Side-chain swaps in an antibody Fv against the VWFA domain of MLBr01808

The target was the VWFA domain of the UPF0353 protein MLBr01808 from Mycobacterium leprae.

Target sequence: VVMLVIDVSQSMRATDVEPNRMAAAQEAAKQFAGELTPGINLGLIAYAGTATVLVSPTTNRYATKNALDKLQFADRTATGEAIFTALQAIATVGAVIGGGEMPPPARIVLFSDGKETMPTNPDNPKGAYTAARTAKDQGVPISTISFGTVYGFVEINGQRQPVPVDDETMKKVAQLSGGNSYNAATLAELKAVYASL

Starting Fv, with the heavy and light chains each numbered sequentially: VH: EVQLVQSGAEVKKPGESLKISCKGSGYLSILDWIGWVRQMPGKGLEWMGIILLLTSETRYSPSFQGQVTISADKSITTAYLQWSSLKASDTAMYYCARESPTFSSPDPLLWGQGTLVTVSS VL: DIVMTQTPLSSPVTLGQPASISCRSSQSVTNQDGYRWLSWLQQRPGQPPRLLIYEASNRASGVPDRFSGSGAGTDFTLKISRVEAEDVGVYYCMQDLSVPYTFGGGTKVEIK

Computed backbone of the complex, before any changes:
């Protein structure tokens, strides 16, 4: 089971990645879905201030690709909630599919620019680091794919706001969960990421 | 519906050990956090600590670190609060409370009915 | 630790009249994005606490609309528009931004 978790917060509007962070993440996620081994159940979560399961784990890649095309920006970034939501979805599917001997292998692939705004302390019980440690304990590694640069900005209500990529948070989430962190700024690296997943 | 059901009232002597429980009735996610709160007679609420049922990861208030042990048994969706040696000053009402790890929960904070602990010679 | 200070400590109110309870935190419990880590609890005499308001202004399930919460940053208010007999009890604010979670000292609402 693989859960795609994609950040749709306002910082993903930044155009420091062509054509913008979210469009790049959408394309990377669609490529990943297309190259994933056909028998593996793939789910999709979009998150900003809340996390929503858009596609429950299924082998139907069209469902995931179609949902990726319909993503809309939203406010706030609750990365910890998104990870907990993914763990919940994995547990639910494991109870149905796994039977009782061993749950099927599961992993999370997180597409984000890294900044968590809700909470700002990632060690809060609802924070990204707490959620990553929980994922590790459940044997669910989180691989992260970051999008953006330190010079990114967005315009909100006529005001320019800096939204630098937070690669340190993304690396730490991967490290704490036993997964790997990648940057999607280079096209060649995307293929290597898919092969390693 | 989820309810938190706590173990019954306890009357103890100083120096005795005690373990009280908080069990989810109905569906309680093992991804939920269970907190413990003390209310001394005639006083306000004091947060003691919190445990994630799934992993037993705990966080203690500094005032209670080393004074009590919070533990869990996820197989029966139960959290515990435990003293190795009770003091008369431990006489209080003890509540458990459930907190979802997500912001979108329809019932973000649920309370148990309380367990009265009386410690007297 | 984030200190939560409530005022007043006691609020005697005539039935049908409004009540207002203030909570101040020693540091902001509001995120930069506006999320407020502030809840209000009601404890009726002899009963456990009950969640009344979460995220500063959202009423919990089953809470009548005469209860409203407001505020941001360090200053929050709980209002009861028309106090009823069942509203007697102690009200607590609570922050869950930072461990340890902390409560205000409580405000006793009672009927004159």

All structures and binding effects here were computed predictions, and experiments might show something different.

The first mutant carried light Y35->H in CDR-L1, where the tyrosine had rested against target M118. The modelled interaction got weaker, so the starting design remained the running best. The mutant could not be placed reliably on the target, but a smaller, more polar ring would plausibly cover a methionine less well.

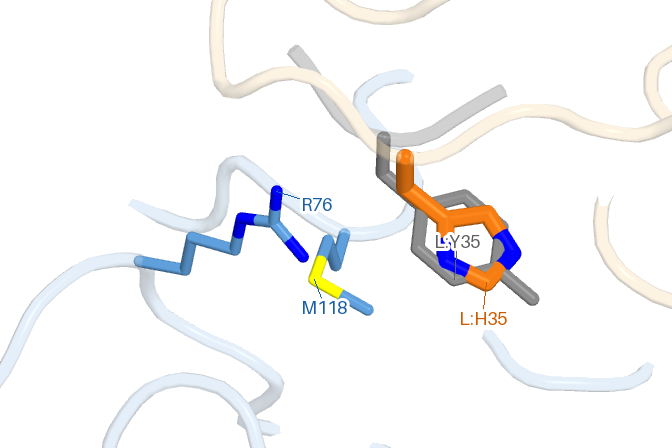
Light Y35->H is shown near target R76 and M118, with the old side chain gray, the new one orange and the target's residues blue. These views use one predicted model apiece and draw its polar contacts as dashes; a bond that most other predictions lack is treated as absent in the text.

The next mutant combined heavy L52->N with light L97->N. Heavy L52, in CDR-H2, had packed against target T134, while light L97, in CDR-L3, had hydrogen-bonded through its backbone to target N124. Predicted affinity fell sharply, and no dependable bound structure emerged. Asparagine can still make a backbone bond but offers little nonpolar surface, which made the heavy swap a suspect, although the pair did not separate the two effects.

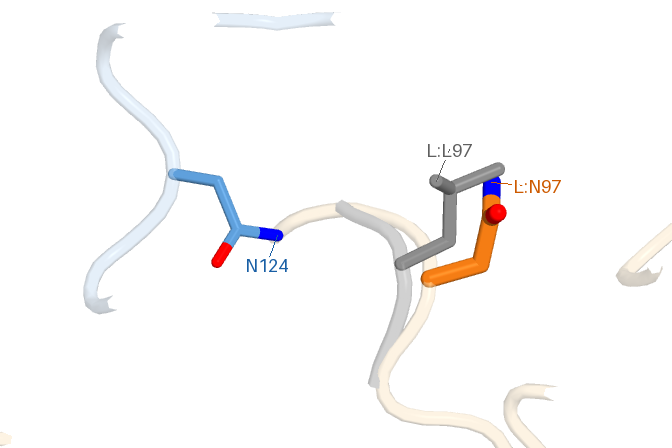
Light L97->N is shown beside target N124.

Light Y35->R replaced the tyrosine lying on target M118 with a long, charged side chain. This mutant was predicted to bind more weakly than the start, and its placement was uncertain. Taken with the histidine result, it suggested that a broad, uncharged ring suited this site. Nearby target R76 might also have repelled the arginine.

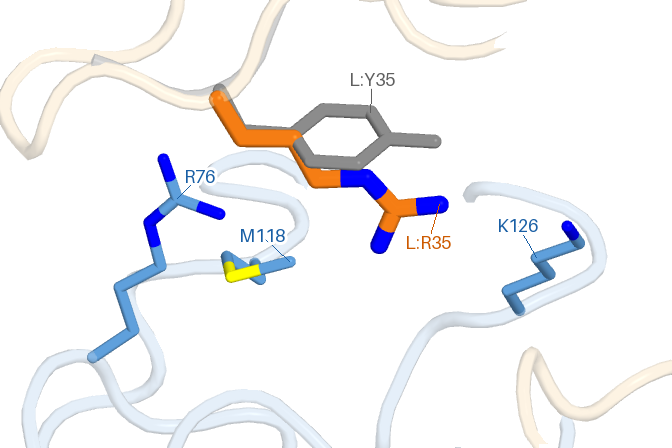
Light Y35->R is shown with target R76, M118 and K126.

Heavy E99->D and heavy S104->K came together in CDR-H3. The glutamate had formed a salt bridge with target K126, and the serine had only grazed target T50 and E81. Predicted affinity stayed about the same, and neither swap was kept. The shorter aspartate still reached K126, while the lysine merely brushed target T50, A51, E81 and T85. The pair apparently preserved the existing charge pairing without adding a firm contact.

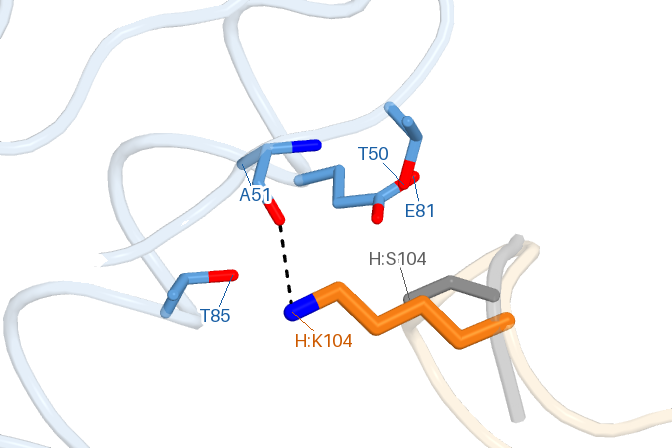
Heavy S104->K is shown with target T50, A51, E81 and T85.

Heavy F103->Y added a hydroxyl to a CDR-H3 ring that had sat among target A78, M118 and K126, with its backbone hydrogen-bonded to target E81. The swap was predicted to impair binding severely. No trustworthy structure showed why, but the pocket probably lacked either room or a partner for the hydroxyl. Even a conservative swap can be costly when the side chain is closely surrounded.

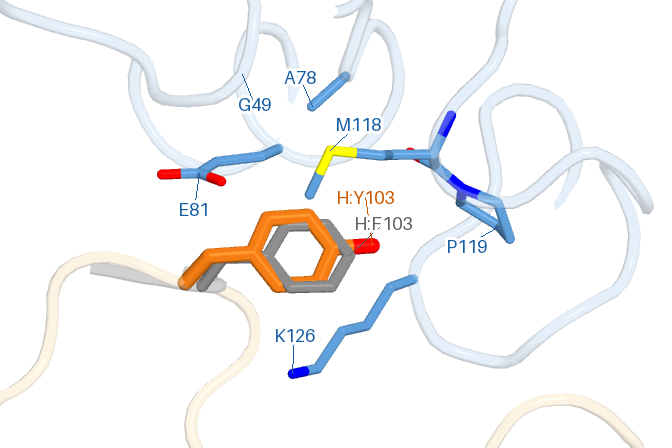
Heavy F103->Y is shown among target A78, E81, M118 and K126.

In CDR-H1, heavy L31->F replaced a leucine that had lain against L87 and Q88 on a target helix. The modelled interaction got much stronger, and this mutant became the running best. The phenylalanine kept those contacts and extended to target A91, while elsewhere light Y35 gained packing against target R76. The larger ring likely covered nonpolar helix surface that leucine had left exposed.

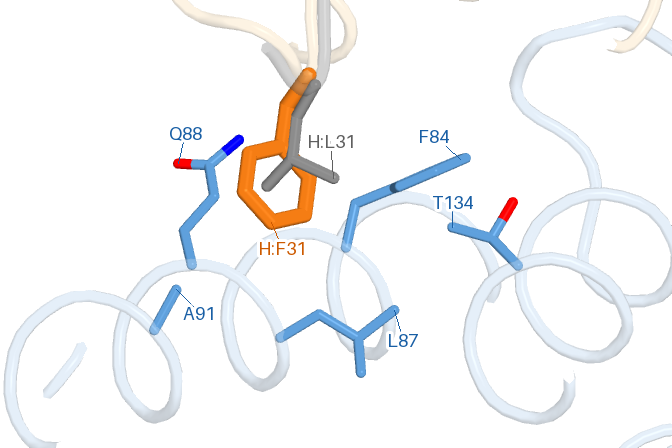
Heavy L31->F is shown with target F84, L87, Q88, A91 and T134.

On that new background, heavy L52->V shortened the leucine that had touched target T134. Predicted affinity dropped steeply, and the swap was discarded. The bound arrangement was too uncertain to read contacts from. Since valine is also nonpolar, hydrophobicity alone seemed insufficient here. A need for leucine's particular reach and shape would fit both this mutant and the earlier pair containing asparagine.

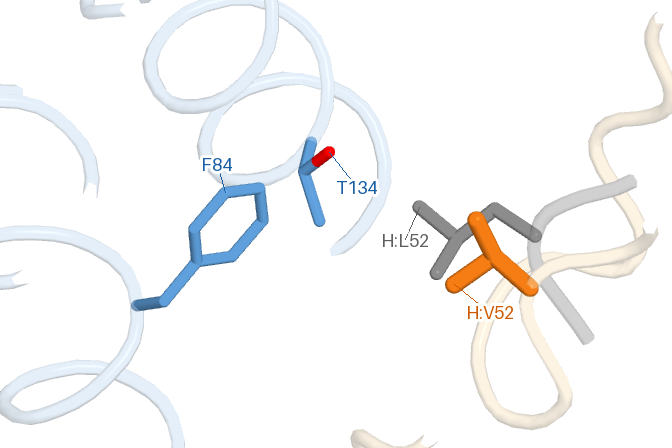
Heavy L52->V is shown near target F84 and T134.

Heavy P101->I changed a CDR-H3 proline that had packed against target F84. The mutant was predicted to bind more tightly and became the running best, now carrying heavy F31 and I101. Isoleucine touched target K126 as well as F84. Heavy S29 gained a hydrogen bond to target Q88, heavy E99 regained the salt bridge to K126 seen at the start, and heavy T102 traded packing on target E81 for a hydrogen bond. The benefit might have come from added nonpolar bulk, from freeing the loop of proline's constraint, or from both.

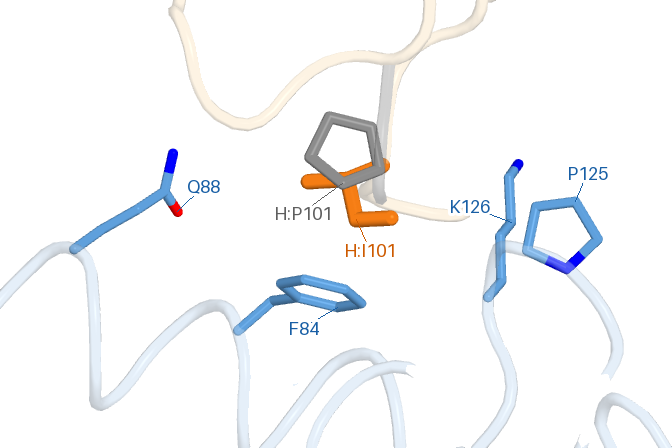
Heavy P101->I is shown with target F84, Q88, P125 and K126.

Heavy E57->F put an aromatic ring in place of a CDR-H2 glutamate that had formed a salt bridge with target R133. The modelled interaction became far weaker, leaving the running best unchanged. The ring found no stable contact. Heavy R59 lost its hydrogen bond to target T130, though it also no longer sat near the like charge of R133, and light D96 gained a backbone bond to target N124. A bulky hydrophobe seemed poorly suited to this polar patch.

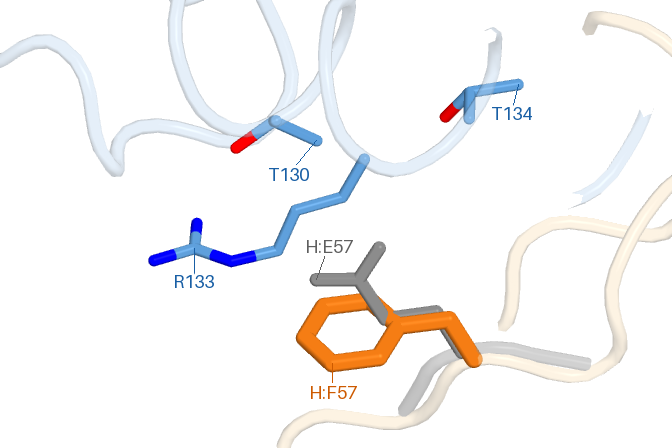
Heavy E57->F is shown with target T130, R133 and T134.

Light G34->Y placed a large side chain in CDR-L1, where glycine had made only glancing contact with target R76. Predicted binding was essentially unchanged, so the glycine stayed. Tyrosine also just skimmed R76. Light W37 gained packing against target M118, but light D33 lost its salt bridge to R76, and these shifts may have offset each other.

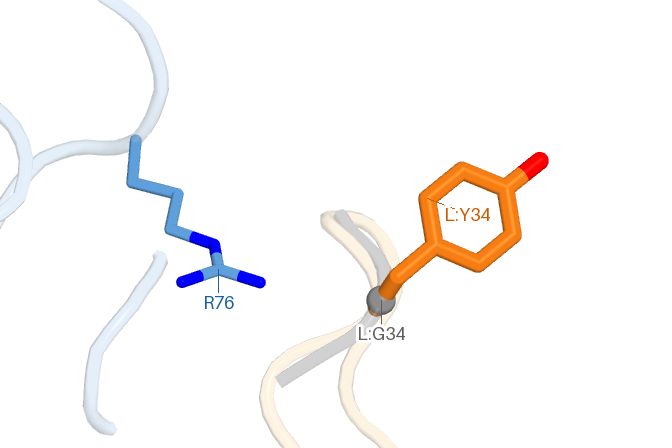
Light G34->Y is shown beside target R76.

With heavy E57->P, the glutamate paired with target R133 gave way to proline. A large fall in predicted affinity followed, and the swap was not kept. Proline made no lasting contact with the target. Heavy I101 lost its packing on target K126, although heavy L52 picked up target T134 and heavy R59 was again clear of R133. Like phenylalanine, proline removed an acidic, polar group, and it may also have strained the local backbone.

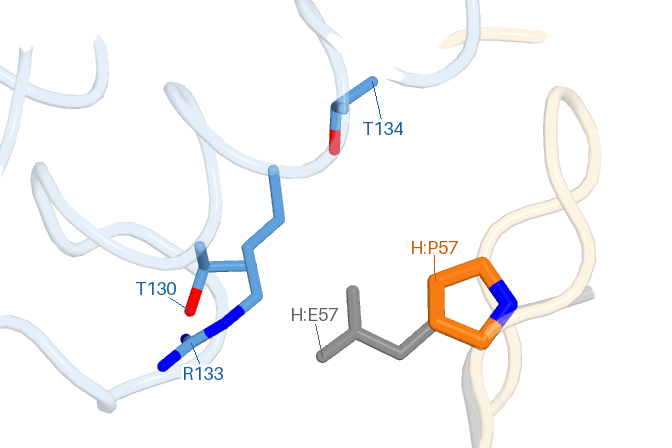
Heavy E57->P is shown with target T130, R133 and T134.

Another mutant joined heavy S100->R to light N31->V. The serine's backbone had hydrogen-bonded to target K126, and the asparagine had bonded to the backbone of target T117. The modelled interaction held roughly steady, and the running best stood. Arginine retained the backbone bond, whereas valine only brushed target T117 and T120. Heavy T102 gained packing on target F84 and T85 and a hydrogen bond to target Q88. Meanwhile, heavy W33 lost its packing on target T130, heavy I101 its packing on K126, and heavy E57 its salt bridge to target R133. Gains and losses probably balanced, so neither swap could be called neutral on its own.

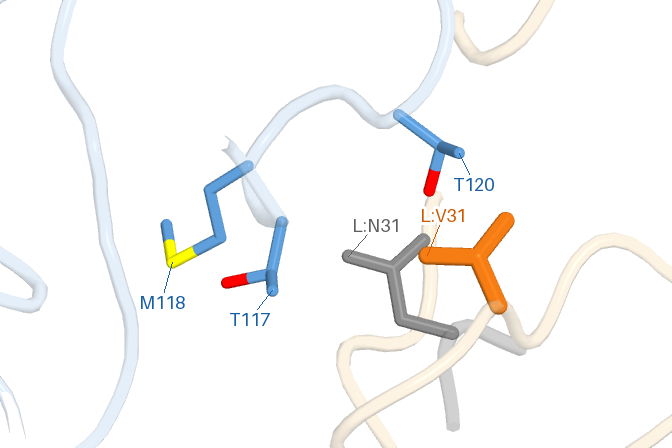
Light N31->V is shown with target T117, M118 and T120.

Heavy E57->D and heavy T102->S each trimmed a side chain while keeping its chemistry. The glutamate had paired with target R133, and the threonine had hydrogen-bonded to target E81. Predicted affinity rose, and both swaps entered the running best. Serine kept the bond to E81, aspartate only lightly touched target T130, and heavy R59 no longer lay close to R133.

Neither swap could be credited alone, and the contacts did not fully explain the gain. Less repulsion between the arginines might have helped, but that had also accompanied phenylalanine and proline at heavy 57. The salt bridge was gone here too, so its loss alone was unlikely to explain those earlier results. An acidic or polar residue beside heavy R59 may have mattered more than a direct bond to the target.

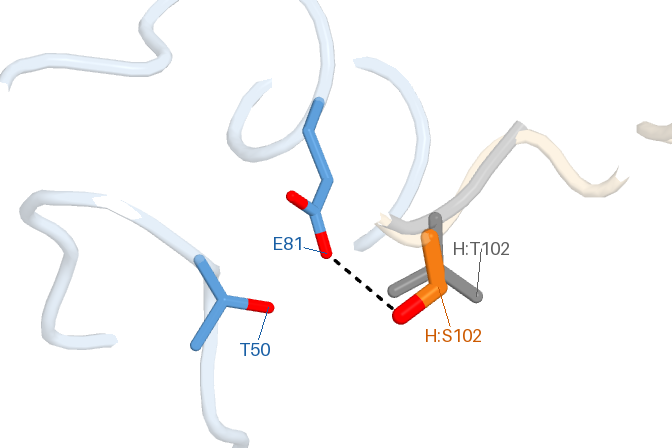
Heavy T102->S is shown with target T50 and E81.

Heavy L54->T altered a CDR-H2 leucine that had leaned on target Q138. The swap was predicted to leave binding much as it was, and the leucine was retained. Threonine hydrogen-bonded to Q138 instead. Heavy F31 left target A91 and gained target F84, T134 and Q138, while heavy I101 lost target K126. Glutamine offers both a surface to pack against and an amide to bond with, which may explain why either residue served.

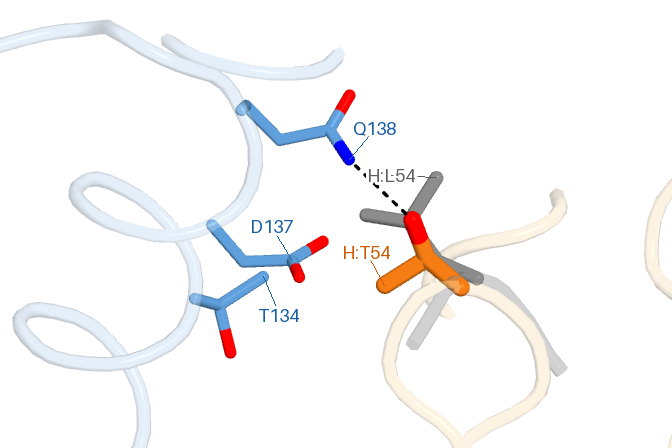
Heavy L54->T is shown with target T134, D137 and Q138.

Heavy R59->H was paired with light Y101->M. The arginine had hydrogen-bonded to target T130 and the backbone of target D123, while the CDR-L3 tyrosine had scarcely reached target P125. This mutant was predicted to bind far more weakly and was set aside. Neither new residue held a consistent contact with the target. Histidine was probably too short to reproduce the arginine's bonds, though losing the tyrosine could also have contributed.

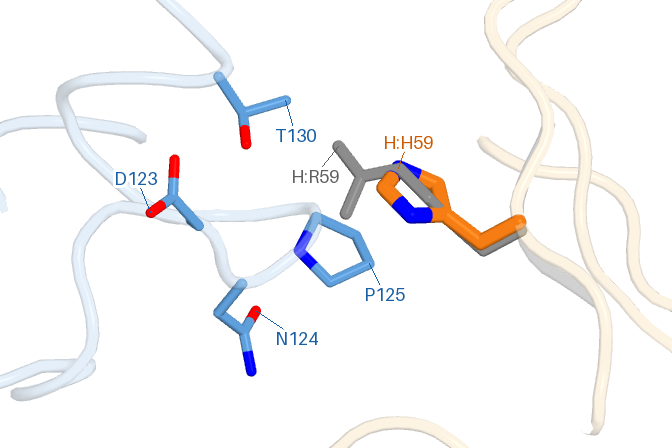
Heavy R59->H is shown with target D123, N124, P125 and T130.

The best design overall carried heavy L31->F, E57->D, P101->I and T102->S, with the light chain unchanged. It was predicted to bind much more tightly than the start, and its interface was modelled with confidence.

Final sequence: VH: EVQLVQSGAEVKKPGESLKISCKGSGYLSIFDWIGWVRQMPGKGLEWMGIILLLTSDTRYSPSFQGQVTISADKSITTAYLQWSSLKASDTAMYYCARESISFSSPDPLLWGQGTLVTVSS VL: DIVMTQTPLSSPVTLGQPASISCRSSQSVTNQDGYRWLSWLQQRPGQPPRLLIYEASNRASGVPDRFSGSGAGTDFTLKISRVEAEDVGVYYCMQDLSVPYTFGGGTKVEIK

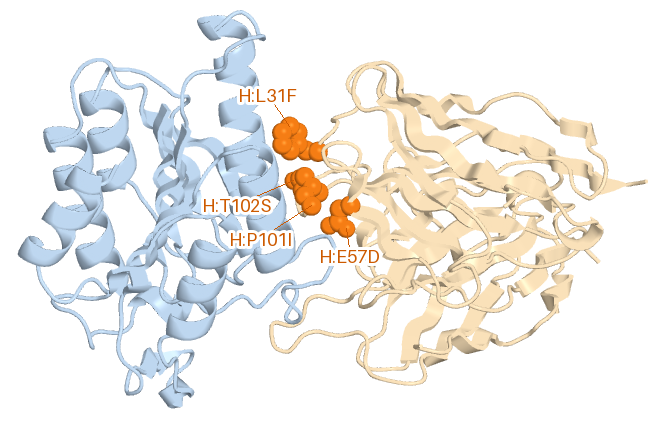
The whole final complex is shown with the target pale blue, the binder pale orange and the side chains that differ from the start as orange spheres.

The predictions favored well-fitted nonpolar side chains against the target's helices: phenylalanine at heavy 31 over target L87, Q88 and A91, and isoleucine at heavy 101 and leucine at heavy 52, both ending up against target F84. They also favored phenylalanine at heavy 103 among target A78, M118 and K126, and tyrosine at light 35 over target R76 and M118. Around this packing, the preferred design had an acid at heavy 99 for target K126, a small hydroxyl residue at heavy 102 for target E81, arginine at heavy 59 for target D123 and T130, aspartate at light 33 for target R76, and an acid at heavy 57. Heavy 54 and light 34 tolerated the swaps tried. The changes to avoid, by these predictions, were a hydroxyl on the heavy 103 ring, a shorter side chain at heavy 52, phenylalanine or proline at heavy 57, histidine or arginine at light 35, and the joint loss of heavy R59 and light Y101.